# Tuning an antibody Fv against a DUF1036 protein

The target is a DUF1036 domain-containing protein from an unclassified Mesorhizobium.

Target sequence: MWVAGENAKRRSCPSMECGIVGMLFYRETVIVYETDHEWSRITGYSNAGCYKGESTFVESGRNDCSKENGISNGKFAEWVRSDFLAPAKPPYEPEIEG

Starting Fv, numbered sequentially along each chain: VH: EVQLQQSGAELVRPGALVKLSCKASGFTLSSSYLHWVKQRPEQGLELIGWILARRGKTIYDPKFQDKASITADTSSNTAYLQLSSLTSEDTAVYYCAREQDGSLAYWGQGTTLTVSS VL: DIKMTQSPSSMSASLGESVTITCKASRDILKTLSWYQQKPWKSPKTLIYYSDYLADGVPSRFSGSGSGQDYSLTISSLESDDTATYYCLQDARNPYTFGSGTKLELK

Every structure and every effect on binding described here is a computed prediction, not a measurement.

## 1. Heavy-chain D101N

Q: What happens when D101 in CDR-H3 trades its carboxylate for an amide?

A: The mutant ranks about the same, so the starting sequence remains the working design. Aspartate and asparagine both only graze target M16 and E17, which suggests that the charge here matters little. Elsewhere, light-chain R93 gains a contact with target E93, to no evident benefit.

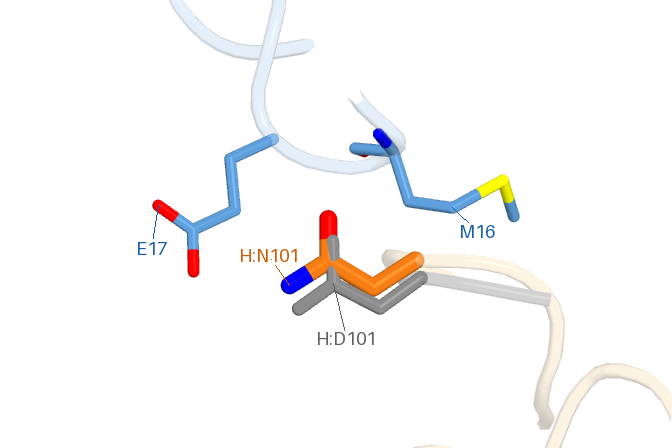
Heavy-chain D101N beside target M16 and E17, with the old side chain in gray, the new one in orange and target residues in blue. The close-ups each come from a single predicted structure, whose polar contacts are dashed; the text follows the consensus of the predictions, so the two can differ.

## 2. Light-chain T32L

Q: How does the design respond to leucine in place of T32 in CDR-L1?

A: It is predicted to bind far worse, and the mutation is dropped. Threonine rests against target F84, whereas the leucine mutant cannot be placed reliably on the target. Leucine often suits an aromatic neighbor, but here it may be too bulky, or the threonine hydroxyl may be missed.

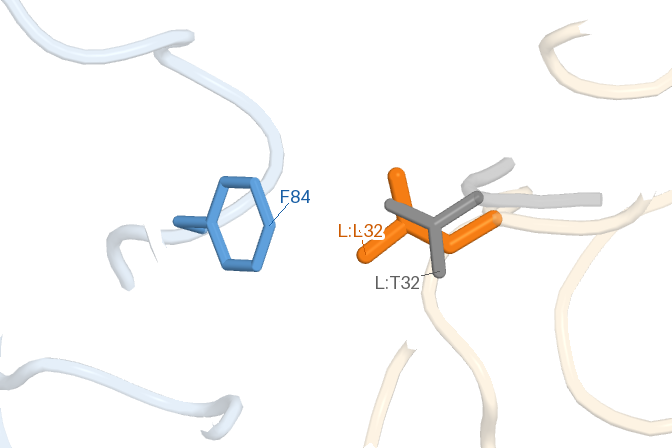
Light-chain T32L with target F84.

## 3. Light-chain R27M

Q: What does methionine do in place of R27 in CDR-L1?

A: The mutation is predicted to be harmless but no improvement, and it is not kept. Arginine brushes the target's tail at E93, P94, E95 and I96, while methionine settles against E93 and I96. The positive charge appears dispensable despite the nearby glutamates, and the closer contact from a flexible side chain earns nothing.

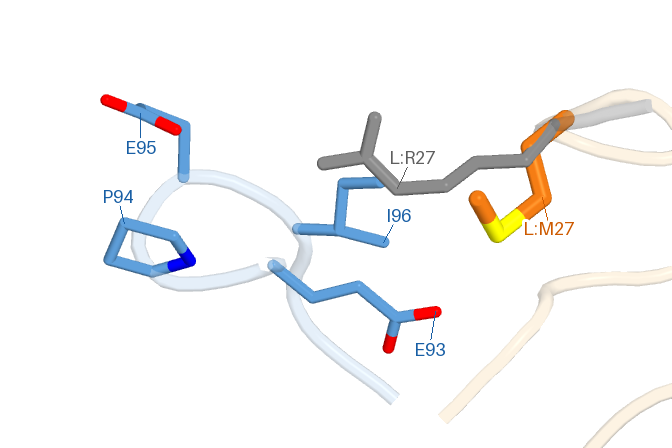
Light-chain R27M with target E93, P94, E95 and I96.

## 4. Light-chain Y50K

Q: Suppose Y50 in CDR-L2 becomes lysine. How does the mutant fare?

A: It ranks far lower, so tyrosine stays. The ring lies against target M16 and R81, and with lysine no dependable complex emerges. A likely reason is that lysine brings a positive charge close to that of R81, while offering a poor partner for the nonpolar methionine.

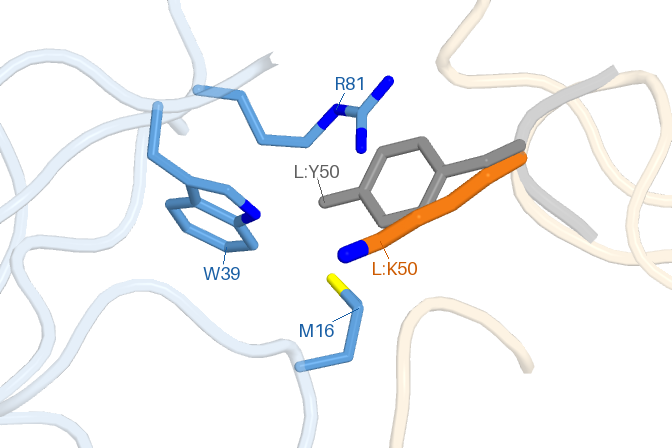
Light-chain Y50K laid onto the earlier design's pose, with target M16, W39 and R81.

## 5. Light-chain R27W

Q: What if R27 in CDR-L1 is replaced by tryptophan?

A: This mutant is predicted to bind better and becomes the working design. Where arginine only skimmed the target's tail, tryptophan lies against P91, E93 and P94. Proline rings stack well on aromatic faces, which may explain why the broad, flat indole helps where methionine made no difference.

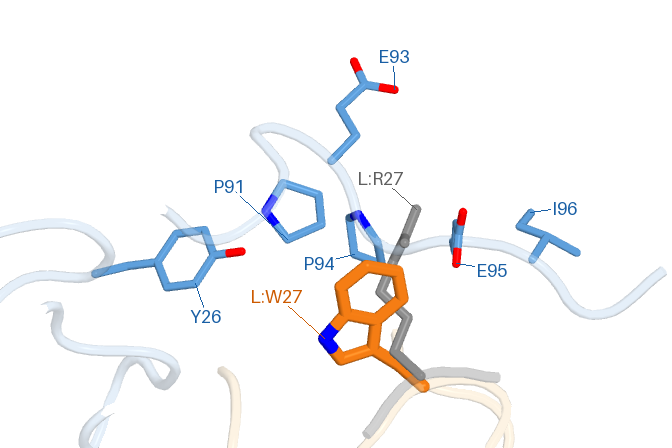
Light-chain R27W with target Y26, P91, E93, P94, E95 and I96.

## 6. Heavy-chain R54P

Q: What follows from putting proline at R54 in CDR-H2?

A: The design ranks far worse, and arginine is retained. R54 hydrogen-bonds to the backbone of target T56 and V58 and leans on E59. The proline mutant has no trustworthy placement. Proline has neither the reach nor the hydrogen-bond donors of arginine, and its ring may also distort the loop.

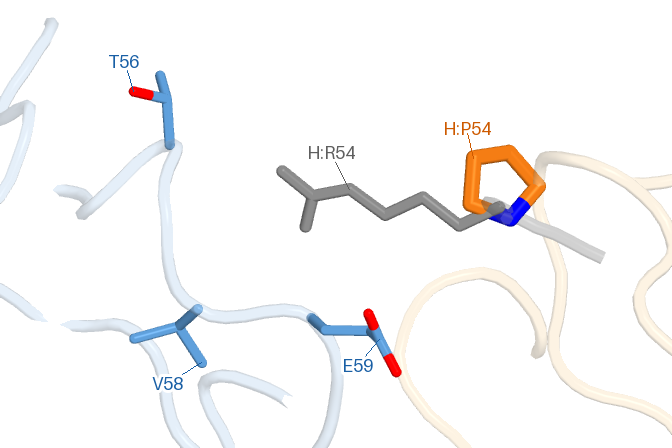
Heavy-chain R54P with target T56, V58 and E59.

## 7. Heavy-chain E99P

Q: And what does proline do at E99 in CDR-H3?

A: The mutation is predicted to be very harmful and is discarded. E99 forms a salt bridge with target K9, and after the change the binding mode becomes uncertain. Losing the lysine's charged partner is a plausible cause, though this mutant cannot separate that from proline's effect on the backbone.

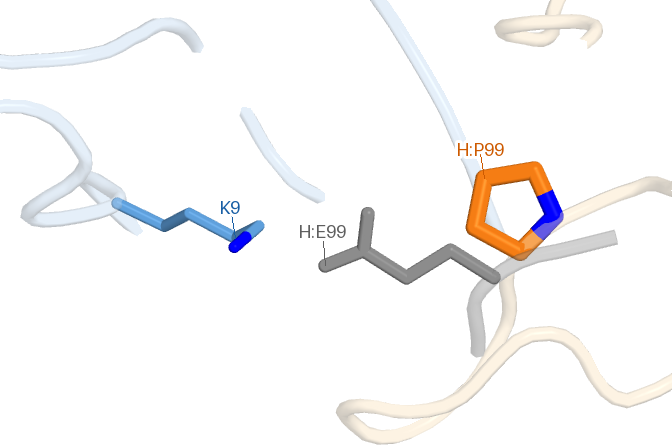
Heavy-chain E99P with target K9.

## 8. Light-chain N94S

Q: How does serine compare with N94 in CDR-L3?

A: Serine ranks far lower, leaving the working design unchanged. N94 makes a backbone hydrogen bond with target E6 and also hydrogen-bonds to N7. The mutant yields no reliable complex. Serine is polar too, but it is shorter and probably cannot reproduce the geometry of the asparagine amide.

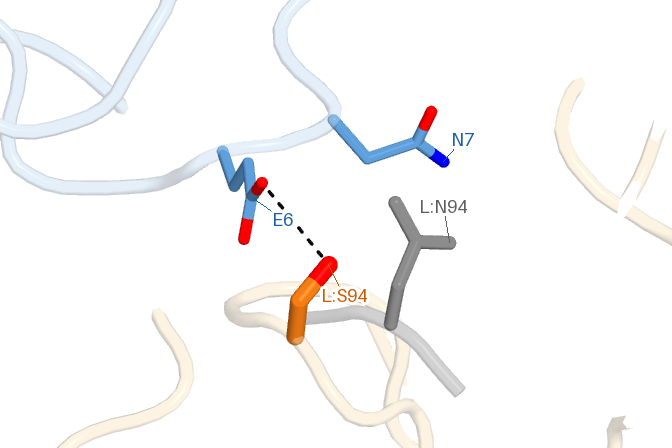
Light-chain N94S with target E6 and N7.

## 9. Heavy-chain L52F

Q: What is the effect of exchanging L52 in CDR-H2 for phenylalanine?

A: The mutant ranks higher, and F52 joins light-chain W27 in the working design. Leucine touched target E59, while phenylalanine covers both E59 and S60.

Its heavy-chain neighbors adjust. R54 gains a hydrogen bond to the backbone of target E59 and loses the one to T56. Y33 gives up its hydrogen bond to E59 and its contact with S60. The ring's wider coverage of this target loop seems to outweigh those losses.

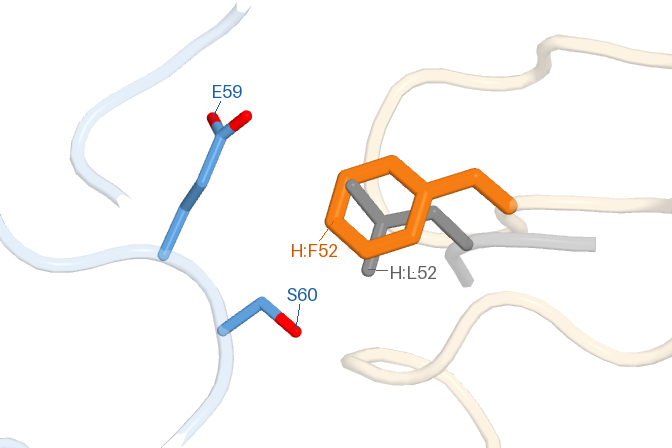
Heavy-chain L52F with target E59 and S60.

## 10. Light-chain L30Y

Q: What happens with tyrosine at L30 in CDR-L1?

A: Binding is predicted to be far worse, so leucine stays. L30 nestles against target A4 and F84, but the tyrosine mutant finds no convincing position on the target. This small nonpolar patch probably fits leucine's shape closely and accepts a long, hydroxyl-tipped ring poorly.

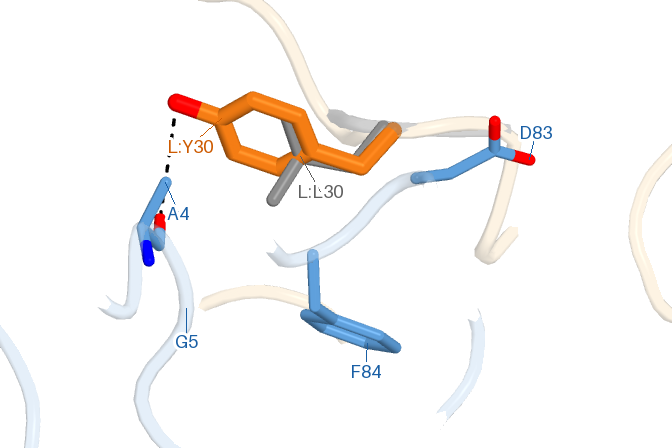
Light-chain L30Y with target A4, G5, D83 and F84.

## 11. Light-chain K31G

Q: How does the design take the change from K31 to glycine in CDR-L1?

A: It ranks far worse, and the mutation is set aside. The mutant's placement is unreliable, although lysine makes only glancing contact with target D83. That contact alone does not explain so large a drop. Glycine may loosen the loop, or the attraction between lysine and aspartate may matter at a distance.

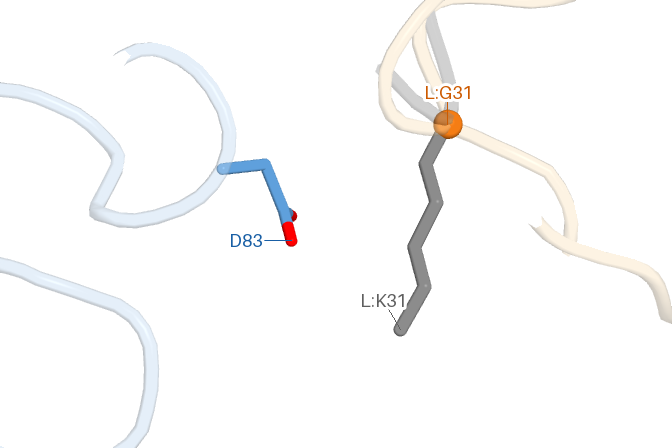
Light-chain K31G laid onto the earlier design's pose, with target D83.

## 12. Light-chain A92N

Q: What comes of changing A92 in CDR-L3 to asparagine?

A: The prediction is that this is very harmful, and alanine is kept. A92 and target E6 share a backbone-to-backbone hydrogen bond, while the mutant has no well-defined binding mode. Asparagine could in principle make the same bond, so its larger, polar side chain may be preventing the backbones from coming close enough.

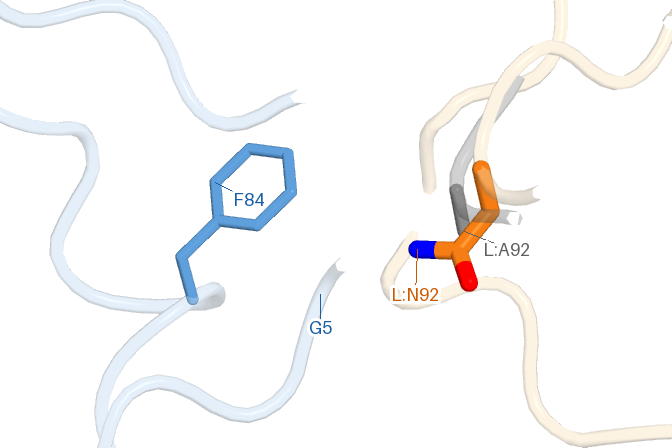
Light-chain A92N with target G5 and F84.

## 13. Heavy-chain Y33L

Q: Where does the design stand with leucine at Y33 in CDR-H1?

A: It ranks far lower, and tyrosine remains. In the working design, the ring sits against target K9 and M23. With leucine, the complex cannot be modelled with confidence. An aromatic face suits both lysine and methionine, and the shorter leucine probably cannot span them.

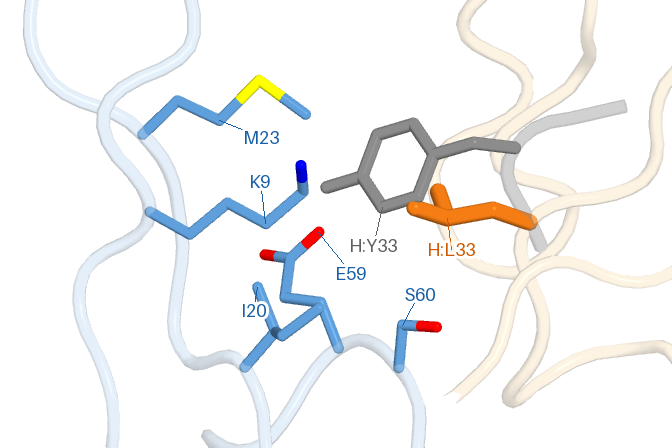
Heavy-chain Y33L with target K9, I20, M23, E59 and S60.

## 14. Light-chain Y50V

Q: What does valine do in place of Y50 in CDR-L2?

A: The mutation is predicted to be helpful and enters the working design. Tyrosine by this stage contacts only target R81, whereas valine meets both M16 and R81. Light-chain Y49 also comes to rest on target M16, and light-chain L30 gains a backbone hydrogen bond with R81.

A compact side chain may let the light chain sit closer. Taken with the lysine mutant, this suggests that the ring is dispensable if its replacement is small and uncharged.

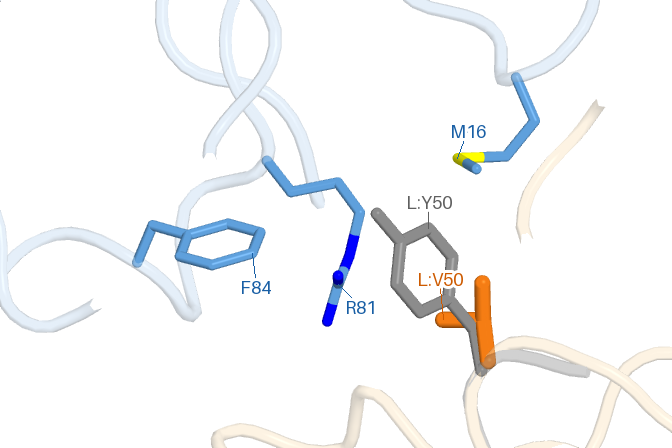
Light-chain Y50V with target M16, R81 and F84.

## 15. Heavy-chain D101N

Q: How does D101N in CDR-H3 behave in the current working design?

A: Once again the mutant ranks about level, and aspartate stays. D101 now lies against target E17, and asparagine touches both M16 and E17. Removing a negative charge beside a glutamate might be expected to help, but neither that nor the added contact brings a clear gain.

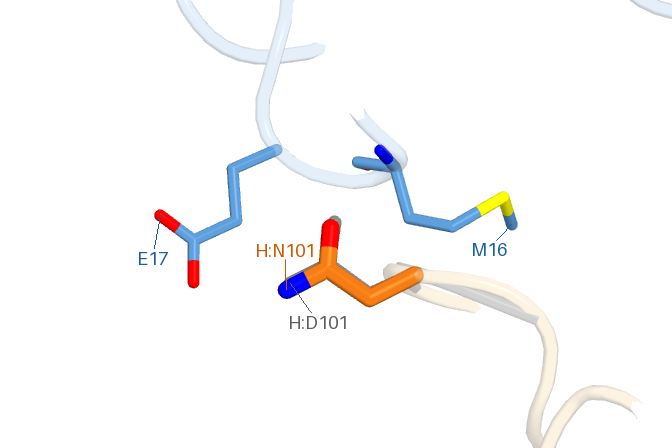
Heavy-chain D101N with target M16 and E17.

## 16. Light-chain T32Q

Q: What if T32 in CDR-L1 becomes glutamine?

A: The mutant is predicted to bind far worse and is not carried forward. Threonine now hydrogen-bonds to target R81 as well as touching F84, and glutamine keeps only the F84 contact.

The losses spread along the light chain: W27 leaves target P94, D91 loses its backbone hydrogen bond with target N7, and Y96 parts from N7 too. Since both leucine and glutamine fare badly, the site probably needs threonine's small size, its hydroxyl, or both.

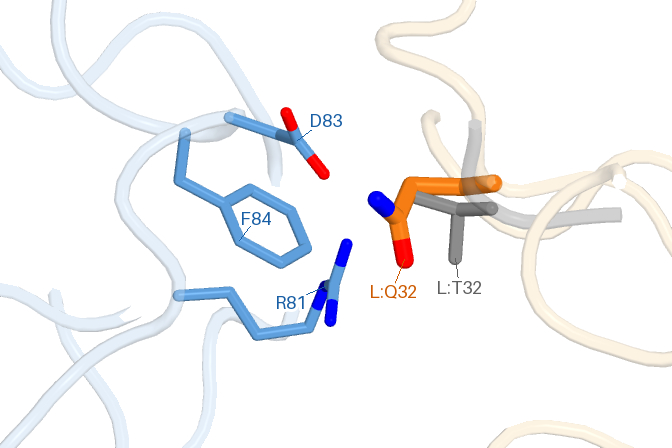
Light-chain T32Q with target R81, D83 and F84.

## 17. Light-chain L30P

Q: How does proline fare at L30 in CDR-L1?

A: It ranks far worse, so the working design keeps leucine. Proline preserves the backbone hydrogen bond with target R81 and the contacts with D83 and F84, but no longer reaches A4. Heavy-chain Y33 regains contact with target S60, which does not compensate. Proline may underfill the patch or strain the loop, and with the tyrosine result this points to a preference for leucine's size and shape.

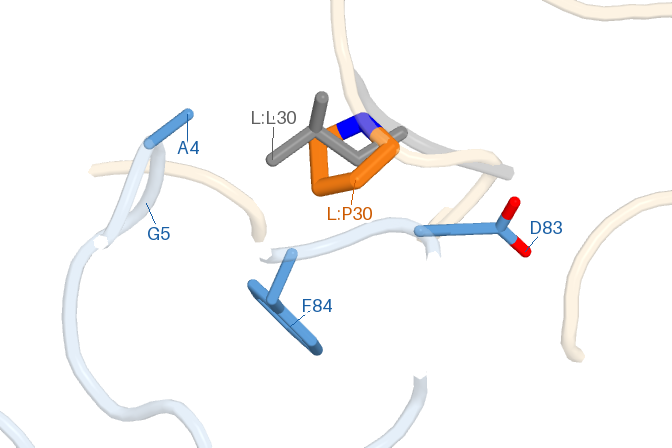
Light-chain L30P with target A4, G5, D83 and F84.

## The final design and what the target favors

The best design carries light-chain R27W, heavy-chain L52F and light-chain Y50V. It ranks far better than the starting Fv, and its interface is predicted with confidence.

Final sequence: VH: EVQLQQSGAELVRPGALVKLSCKASGFTLSSSYLHWVKQRPEQGLELIGWIFARRGKTIYDPKFQDKASITADTSSNTAYLQLSSLTSEDTAVYYCAREQDGSLAYWGQGTTLTVSS VL: DIKMTQSPSSMSASLGESVTITCKASWDILKTLSWYQQKPWKSPKTLIYVSDYLADGVPSRFSGSGSGQDYSLTISSLESDDTATYYCLQDARNPYTFGSGTKLELK

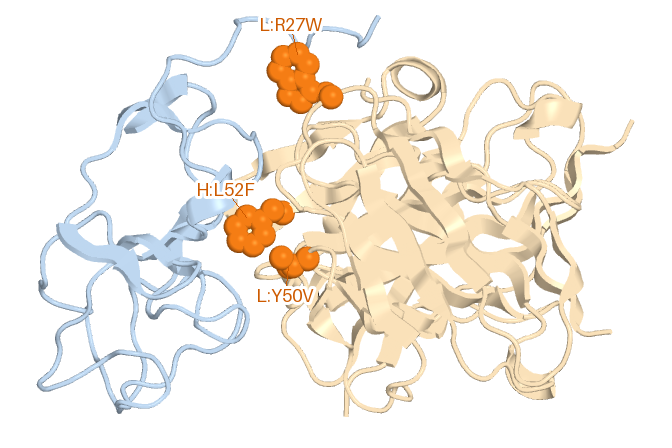
The whole final complex, with the target in pale blue, the binder in pale orange and the side chains that differ from the start as orange spheres.

On the heavy chain, the predictions favor an aromatic Y33 against target K9 and M23, with an acidic E99 to pair with K9. The target loop around E59 and S60 suits a phenylalanine at position 52 and a hydrogen-bonding arginine at 54. Heavy-chain S31 and R55 also engage this loop, though neither was varied. Position 101 accepts aspartate or asparagine.

On the light chain, they favor tryptophan at 27 against target P91 and P94, and a compact, nonpolar valine at 50 beside target M16 and R81. Around target D83 and F84, the preferred residues are leucine at 30, lysine at 31 and threonine at 32. Target E6 and N7 are best served by a small A92 and the amide of N94.

The predictions argue against a positive charge at light-chain 50, larger side chains at light-chain 30, 32 and 92, and shorter ones at light-chain 31 and 94 or heavy-chain 33. They also disfavor proline at heavy-chain 54 and 99 and light-chain 30. The modelled gains come from uncharged side chains that fit the surface more closely while the main polar anchors stay in place.